The starting design is an antibody Fv, a pair of heavy and light variable domains, modelled against a DUF1971 domain-containing protein from Alphaproteobacteria.

Target sequence: MLNTFPNNLVRYSETSVFNEDTVPEGLQRNHKTKPGVWAKAVVTRGSIDYILEDTPEDVLRVDAGNFALIEPEVPHHVRVTGEVTFQLEFYRAQNT

Starting design: VH: EVKLEESGGGLVQPGGSMKLSCVASGFDSDYYNINWVRQSPEKGLEWVAEIDYEDGNDVTYYAESVKGRFTISSDKSKRSVYLQMNNLRAEDTGIYFCSLRLDTGWYWGQGTLVTVSS VL: QAVVTQESALTTSPGETVTLTCRSSTGAIDIDDTPNWVQEKPDHLFTGLIGGTSNRIPGVPARFSGSLIGDKAALTITGAQTDDEAIYFCALIEPDTIVFGGGTKLTVL

A model of the two together, with the target as the first chain:
């Protein structure tokens, strides 16, 4: 699991804010971002479980005030077990 | 209230230069994007350049069609973003909009017309 | 080189539901493309309507909604009004660029 976010990444976009009723079904199953798309799953209320598909036993619980780091093209899913507020932020490399 | 105001457009010959200005006010955020987008009858809406701000750092990005010819910059003391356009071509003709993307919306100015013609 | 395609024109009537679509040449549109919808009224008055696929911008009427339908992004107007007559652009926010569709001219008769 990635535990550091590269320093050369810059935010460029984001999803809508999700709650326990609006989390996309696709995010709750085997999901991955496109090439070059880094993300943070940022929790502001409640919690999510962030799970990598190739190590599903290693559940990362992300509480309010924290985030999960998402690498490009890495299969993962989010599990929601209660009330939550979170959003994905999308980042790109500074390659100018 | 978010307000964007472009200026600096006009008529210029191919190979010439022009500098556009955008005054952007009415927001206070740790993260925002300011974009130049142009509109022409032939290509519709086309993204040109962007300056991204996060936590005190500015980063710039350019469309391939303008890279090396256009430079985006800012002067935060004047709440201004600039687009320096060099070696202009007929294909650069269009209405140029300054736009601002925030968590609360995507805000656009009124546009400034750039005409590149002999 | 992604190309974003929209219907060139659609006609509806007051009170009807109409759906505008947005398709990418490179594949299915998903949440990491962060499709946005922007309205253009005369003269070049642009207003953001939807961000992040489905986030209605504050102040935008509730009749506007955004979604993903199959491989496409969609803007649905539930109960169209005469002042919804405008051009609607889809924009995909990609790492290297923002890709706009050609716009859909919506006529309300």
């Amino acid at each position: 699991m990635l535990n550091t976010f590269p320093n050369n990444l810059v935010r460029y976009s984001e999803t809508s804010v999700f709650n326990e009723d609006t989390v996309p079904e696709g995010l709750q199953r085997n999901h991955k971002t496109k090439p070059g798309v880094w993300a943070k799953a940022v929790v502001t209320r409640g919690s999510i479980d962030y799970i990598l598909e190739d190590t599903p036993e290693d559940v990362l619980r992300v509480d309010a005030g924290n985030f999960a780091l998402i690498e490009p093209e890495v299969p993962h899913h989010v599990r929601v077990t209660g009330e939550v507020t979170f959003q994905l932020e999308f980042y790109r490399a500074q390659n100018t | 209230e978010v307000k964007l105001e472009e200026s600096g457009g006009g008529l210029v010959q191919p190979g010439g230069s022009m500098k556009l200005s955008c005054v952007a006010s009415g927001f206070d955020s740790d993260y925002y994007n300011i974009n130049w987008v142009r509109q022409s009858p032939e290509k519709g809406l086309e993204w040109v350049a962007e300056i991204d701000y996060e936590d005190g750092n500015d980063v710039t990005y350019y469309a391939e069609s303008v890279k090396g010819r256009f430079t985006i910059s800012s002067d935060k003391s004047k709440r201004s973003v600039y687009l320096q356009m060099n070696n202009l071509r007929a294909e650069d003709t269009g209405i140029y909009f300054c736009s601002l993307r925030l968590d609360t919306g995507w805000y656009w100015g009124q546009g400034t017309l750039v005409t590149v013609s002999s | 080189q992604a190309v974003v395609t929209q219907e060139s024109a659609l006609t509806t009537s007051p009170g009807e539901t109409v759906t505008l679509t947005c398709r990418s040449s490179t594949g299915a549109i998903d949440i990491d493309d962060t499709p946005n919808w922007v309205q253009e009224k005369p003269d070049h008055l642009f207003t953001g309507l939807i961000g992040g696929t489905s986030n209605r911008i504050p102040g935008v009427p509730a009749r506007f909604s955004g979604s993903l339908i199959g491989d496409k992004a969609a803007l649905t107007i539930t109960g169209a009004q005469t002042d919804d007559e405008a051009i609607y652009f889809c924009a995909l926010i990609e790492p290297d660029t923002i890709v706009f569709g050609g716009g859909t001219k919506l006529t309300v008769l």

Binder residues carry H: or L: for their chain, and target residues have no prefix. Numbering runs sequentially along each chain and follows no antibody scheme. All structures and binding outcomes here are computational estimates, and none has been measured.

The Fv sits across the target's strands V10 to E14 and L88 to A93 and the neighbouring loops. H:E50 and H:D52 form salt bridges with R92, as L:D32 and L:D33 do with K34. L:I93 and L:P95 rest against Y12, whose backbone takes a hydrogen bond from H:R101. Each step mutates the working design, meaning the best so far, and is compared with it.

The first step makes L:E94->L in CDR-L3, and the variant's predicted binding outperforms the starting design. Glutamate and leucine alike only graze Y12 and R92, while elsewhere L:D33 settles against K34. The benefit may therefore be indirect, perhaps through the shape of the loops. The mutation is carried forward.

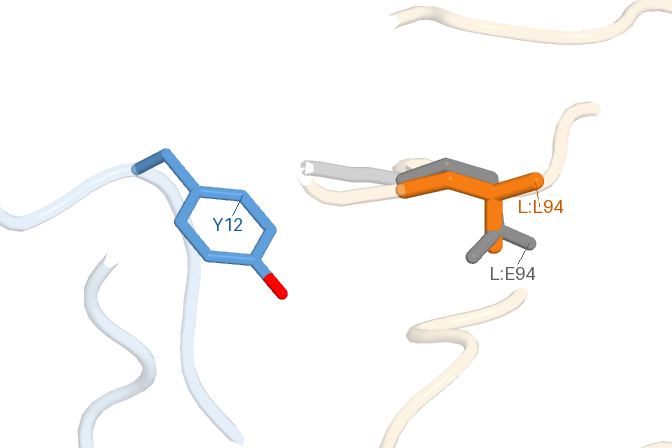
L:E94->L beside Y12, with the old side chain gray, the new one orange and the target blue. Throughout, dashed lines are the polar contacts of just the one model drawn; the description keeps to bonds found in a majority of the models.

With H:Y31->F/L:D30->L/L:T34->I, spanning CDR-H1 and CDR-L1, predicted affinity falls sharply. The new L:L30 meets the target's H31, and L:I34 lies against Y12, S13 and F90. However, isoleucine cannot make threonine's hydrogen bond to S13, H:F31 hardly reaches R11 where the tyrosine rested, and L:D32 loses its salt bridge to K34. Added nonpolar contact seems a poor trade for these losses, though no single mutation can be blamed.

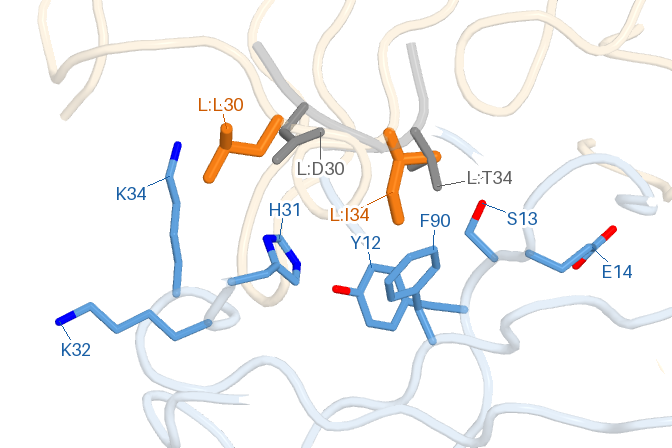
L:T34->I and L:D30->L, with Y12, S13, H31, K34 and F90 of the target.

It would seem that L:I93->N in CDR-L3 leaves modelled affinity lower. Asparagine still touches Y12, as isoleucine does, but nearby L:P95 loses its contact with that residue. A polar amide probably suits this aromatic patch less well than a hydrocarbon, and new contacts from H:Y61 to N95 and L:D32 to K34 do not compensate. The isoleucine stays.

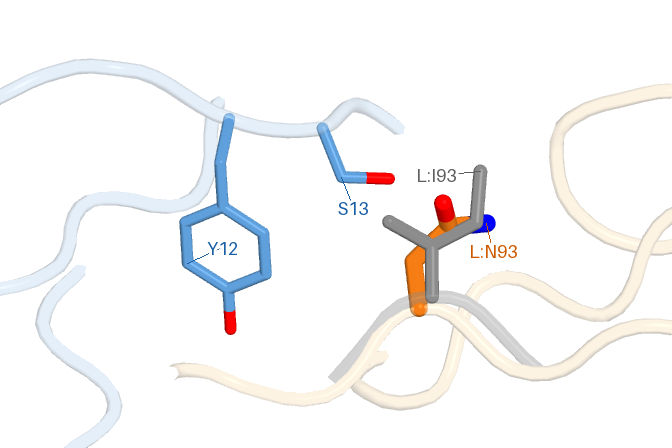
L:I93->N next to Y12 and S13.

If the binder is given H:E50->Y/L:D32->K/L:I93->V, it is expected to bind far worse. The variant cannot be placed reliably on the target, so only the old contacts offer clues. The mutations remove an acid paired with R92, put a positive charge where an acid pairs with K34, and shorten a side chain touching Y12. Lost charge pairing is a plausible cause, and the set is dropped.

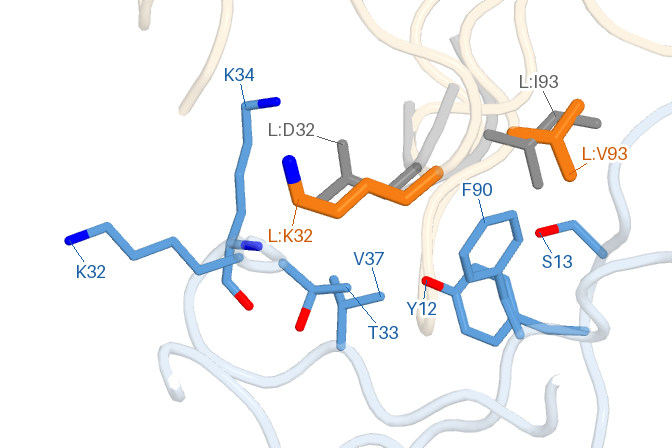
L:D32->K and L:I93->V laid onto the earlier design's pose, near Y12, K34 and F90.

Once L:D32->T is made on its own, the predicted interaction is severely undermined. Aspartate lies against T33 and F90, hydrogen-bonds to the backbone of K34 and pairs with its charge. Threonine keeps only the F90 contact. Although H:Y61 gains a hydrogen bond to R92 and L:I31 reaches L27, the carboxylate's hold on K34 appears to matter much more, and aspartate is retained.

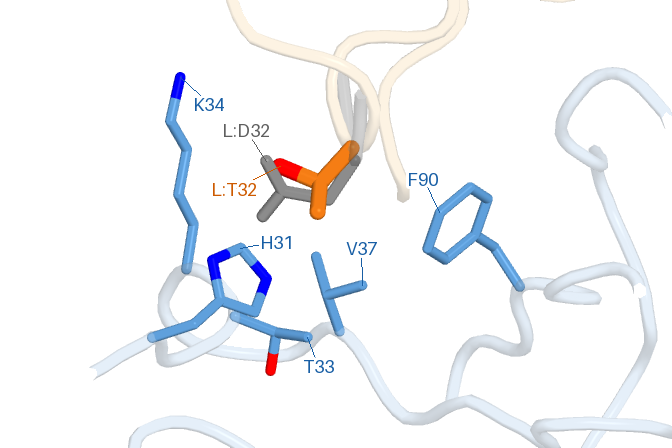
L:D32->T among T33, K34 and F90.

The H:E54->R variant, altered in CDR-H2, parallels the working design in computed binding. Glutamate only brushes R11, whereas arginine leans on V10 and hydrogen-bonds to the R11 backbone. Meanwhile H:Y31 loses its contact with R11, so gain and loss may cancel. The mutation is not adopted.

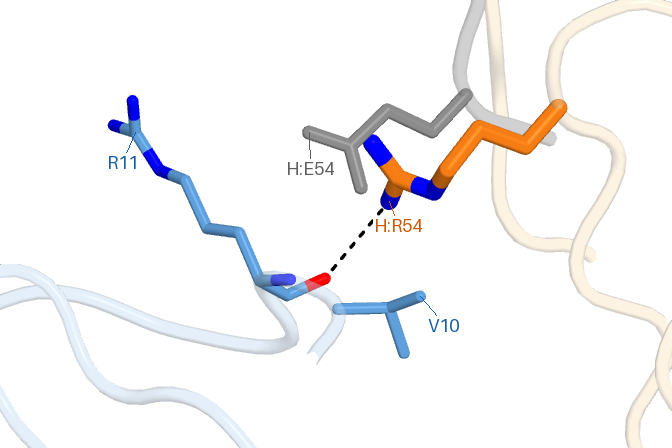
H:E54->R by V10 and R11, with the old binder laid onto the new pose.

The next step modifies CDR-L2 through L:N55->D, and predicted affinity falls. Aspartate keeps asparagine's contact with S16, and the backbones at L:D55 and L:G52 both gain hydrogen bonds to it. These contacts do not explain the decline, though the cost of partly shielding a new charge from water is one possibility. The working design is unchanged.

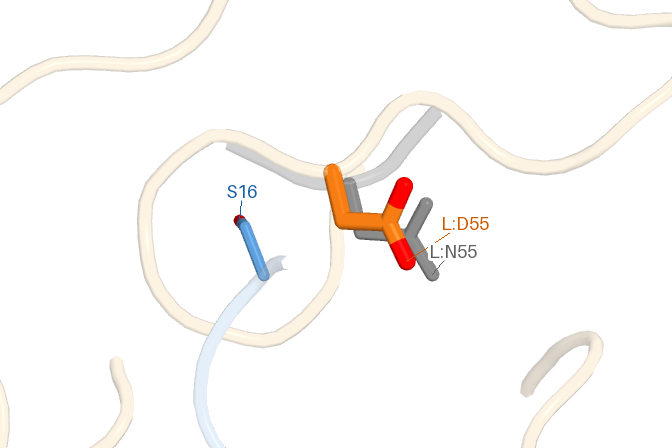
L:N55->D alongside S16.

L:D33->Q in CDR-L1 appears to leave predicted affinity much lower. Aspartate lies against K34 and forms a salt bridge with it, while the longer, neutral glutamine scarcely meets it. New contacts from L:I31 to P24 and L27, and a hydrogen bond from H:Y61 to R92, do not make up the difference. Together with L:D32->T, this suggests that K34 needs both aspartates, and both stay.

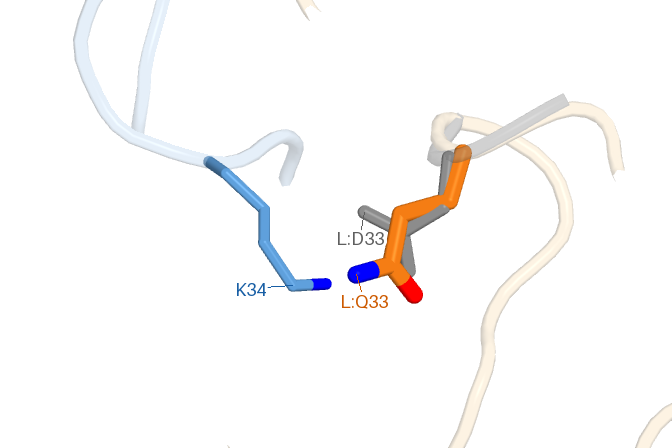
L:D33->Q facing K34.

Given H:D55->N in CDR-H2, the binder is expected to bind the target better. Neither residue makes lasting contact with the target. Elsewhere, H:Y61 gains a hydrogen bond to R92 and L:D32 nestles against K34, while H:D52 loses its salt bridge to R92. Removing a charge from this very acidic loop may ease repulsion within it, but the contacts give no clear answer. The mutation joins L:E94->L in the working design.

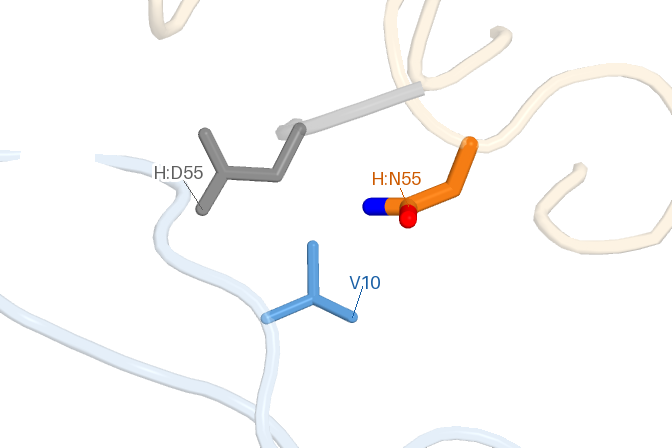
H:D55->N and the target's V10, with the old binder laid onto the new pose.

Once L:T34->A is made in CDR-L1, the modelled interaction is weakened. Threonine touches S13 and hydrogen-bonds to it, while alanine, with no hydroxyl, only skims S13 and E14. L:D32 also loses its newly gained close fit against K34. Either loss could contribute, and threonine is kept.

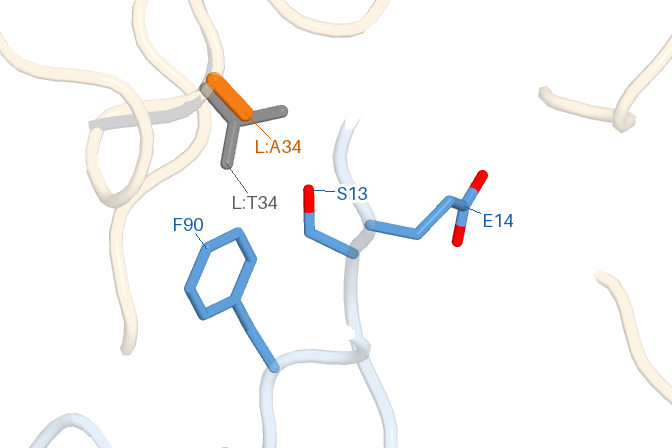
L:T34->A near S13, E14 and F90.

The H:D103->G/L:N55->S/L:T97->G variant outperforms the working design in predicted binding. H:D103 in CDR-H3, which in the starting design pairs with R11 but sits near the like-charged E14, has by now no stable contact, and glycine there just grazes E14. L:S55 replaces asparagine's packing against S16 with a hydrogen bond from its own backbone. In CDR-L3, L:G97 brushes R92, where threonine has no regular partner.

Around these sites, H:Y31 gains a hydrogen bond to E14, H:E54 settles against R11, and H:D52 recovers its salt bridge with R92 as H:Y61 gives up its hydrogen bond there. Removing an acid near E14 may help the heavy chain seat itself, but the credit cannot be divided. All three mutations are carried forward.

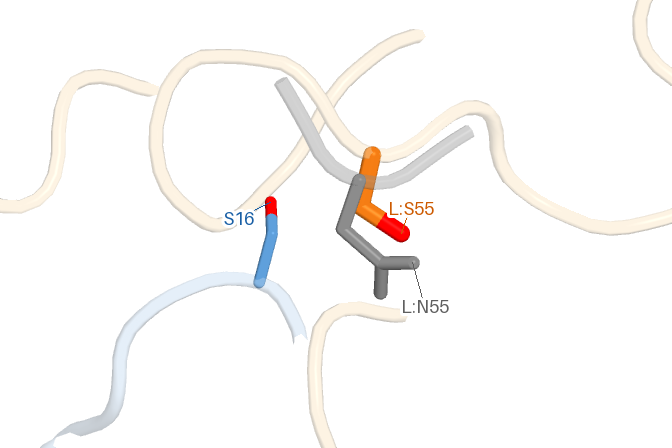
L:N55->S alongside S16.

When this new working design is modified through L:T34->A, its predicted affinity holds about steady. Alanine again gives up the hydrogen bond and close contact with S13, and this time H:Y31 loses a hydrogen bond to the Y12 backbone. The contacts do not show why the mutation is now tolerated, but its cost evidently depends on the rest of the sequence. With nothing gained, threonine stays.

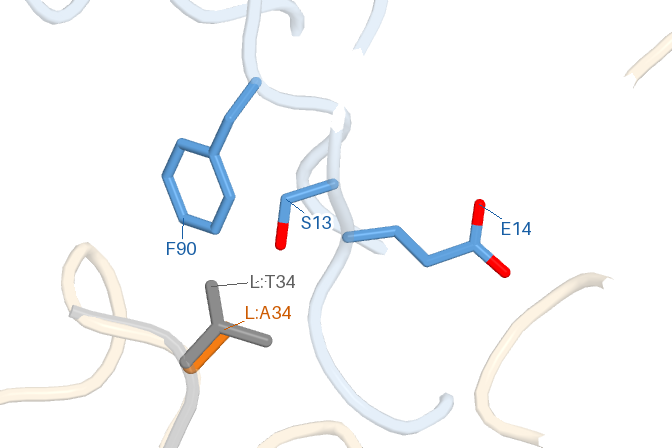
L:T34->A in the updated working design, with S13, E14 and F90.

It would seem that H:E50->I/L:T34->Y/L:G52->R leaves computed affinity far lower. No dependable bound arrangement emerges, so the new contacts are unknown. In the working design, H:E50 pairs with R92, L:T34 hydrogen-bonds to S13, and the backbone of L:G52 in CDR-L2 bonds to S16. Losing the acid, crowding the two small sites, or both could be responsible. The set is discarded.

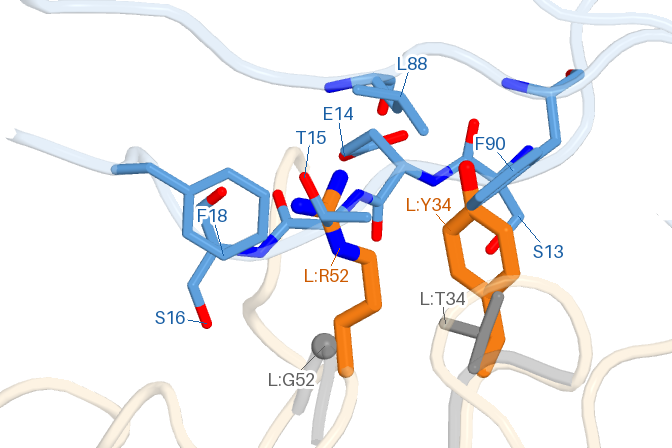
L:T34->Y and L:G52->R laid onto the earlier design's pose, near S13, S16, F18 and F90.

If the binder receives L:P95->G in CDR-L3, it is predicted to bind worse. The backbone hydrogen bond to R92 survives, but glycine has nothing to replace the proline ring against Y12 and V37. H:Y31 also loses its bond to the Y12 backbone, and L:D33 fits less closely against K34. Proline probably supplies both nonpolar surface and loop stiffness, and it remains.

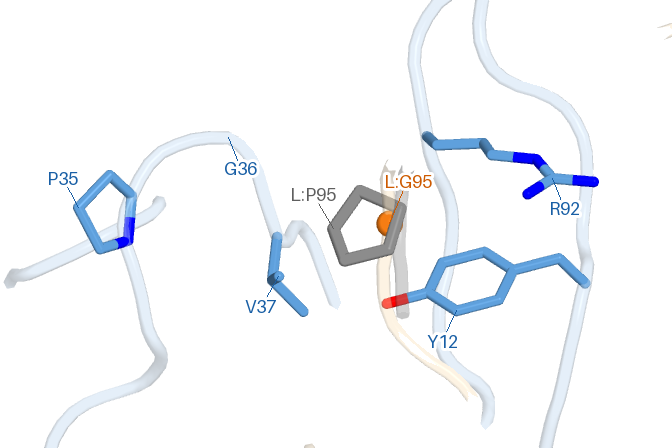
L:P95->G among Y12, V37 and R92.

Once H:R101->N/L:D32->E/L:D33->W is made, the computed interaction is badly undermined. In CDR-H3, asparagine loses arginine's hydrogen bond to the Y12 backbone. L:E32 still touches T33 and F90 and bonds to the K34 backbone, and L:W33 lies along K34, but neither forms a salt bridge. Glutamate keeps the charge without keeping the pairing, which suggests that side-chain length matters too, although its share of the decline is not isolated. None of these is kept.

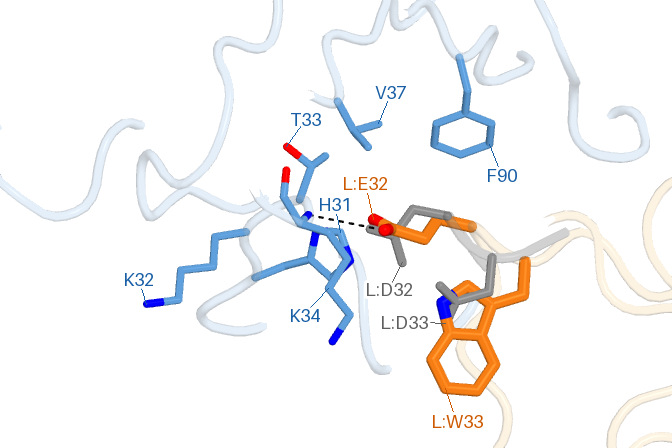
L:D32->E and L:D33->W around T33, K34 and F90.

The L:D32->W variant's predicted binding underperforms the working design. Tryptophan spreads over the target's H31, K32, T33, K34 and F90, but forfeits the salt bridge and backbone hydrogen bond with K34. Elsewhere, L:I31 reaches L27 and H:Y31 loses its bond to Y12. The decline is milder than with threonine in the earlier background, so broad contact may repay part of the loss. Aspartate is still preferred.

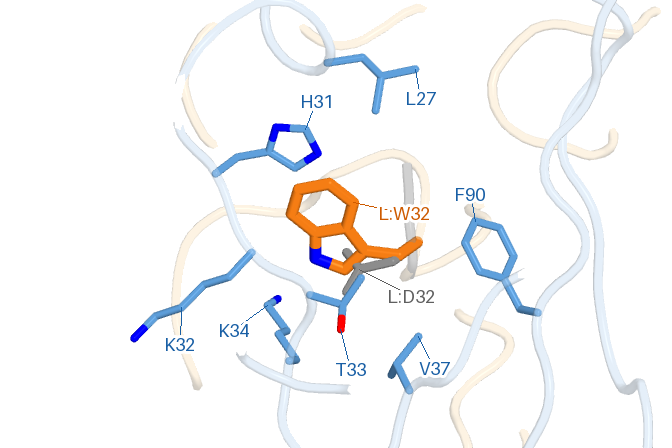
L:D32->W with the target's H31, K32, T33, K34 and F90.

Through H:N33->R/H:R101->V/L:I31->L the binder is modified in CDR-H1, CDR-H3 and CDR-L1, and its predicted affinity falls. Where asparagine only skirts R11 and Y12, H:R33 rests on Y12, bonds to its backbone and pairs with E14. L:L31 extends the isoleucine's contact with T15 to F18, P24 and L27. Against that, H:V101 loses the bond to the Y12 backbone, and H:Y31 loses its bonds to the backbones of Y12 and S13. The existing hydrogen bonds along this strand may be worth more than their replacements, though the mutations are not tested separately. The set is left behind.

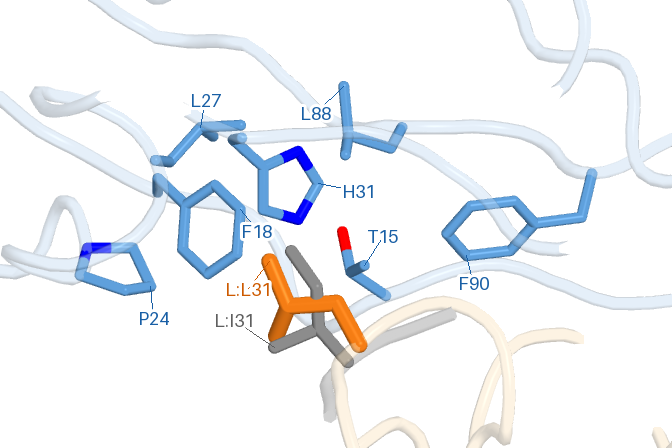
L:I31->L amid T15, F18, P24 and L27.

The best design overall carries H:D55->N/H:D103->G/L:N55->S/L:E94->L/L:T97->G. It is predicted to bind far better than the starting design, and its interface is modelled with confidence.

Final design: VH: EVKLEESGGGLVQPGGSMKLSCVASGFDSDYYNINWVRQSPEKGLEWVAEIDYENGNDVTYYAESVKGRFTISSDKSKRSVYLQMNNLRAEDTGIYFCSLRLGTGWYWGQGTLVTVSS VL: QAVVTQESALTTSPGETVTLTCRSSTGAIDIDDTPNWVQEKPDHLFTGLIGGTSSRIPGVPARFSGSLIGDKAALTITGAQTDDEAIYFCALILPDGIVFGGGTKLTVL

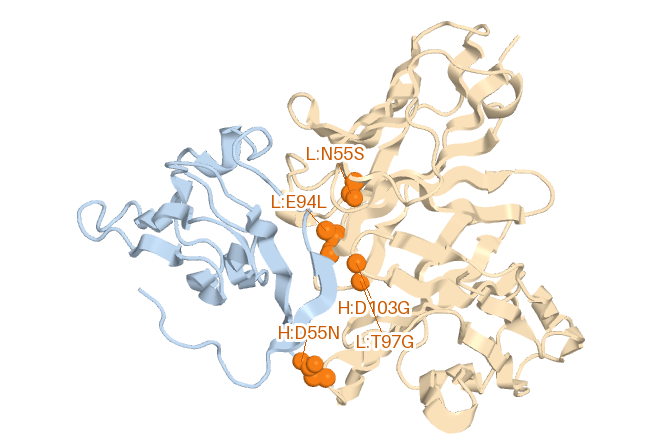
The whole final complex, with the target pale blue, the binder pale orange and the side chains that differ from the start as orange spheres.

Against this target, the predictions favor acids facing K34 and R92. The clearest case is the aspartate pair L:D32 and L:D33 at K34, each supported by single mutations. H:E50 and H:D52 serve R92, although H:E50 is changed only alongside other residues and one improvement comes despite losing the H:D52 bridge. Around Y12 and V37, the preference is for the nonpolar side chains of L:I93 and L:P95. The strand from Y12 to E14 takes hydrogen bonds from H:Y31 and H:R101, with H:E54 pairing with R11 beside it. Small residues line S13 and S16: L:T34, where alanine is tolerated in one background, and L:G52, L:S54 and L:S55.

The predicted gains come from positions with little or peripheral contact, and each successful step removes an acid that has no salt bridge to the target at the time. The predictions disfavor neutralizing or enlarging the aspartates at K34, making L:I93 polar, removing the ring of L:P95, and placing an acid at light-chain position 55. They also argue against adding bulk or nonpolar contact at the expense of the salt bridges and backbone hydrogen bonds already in place.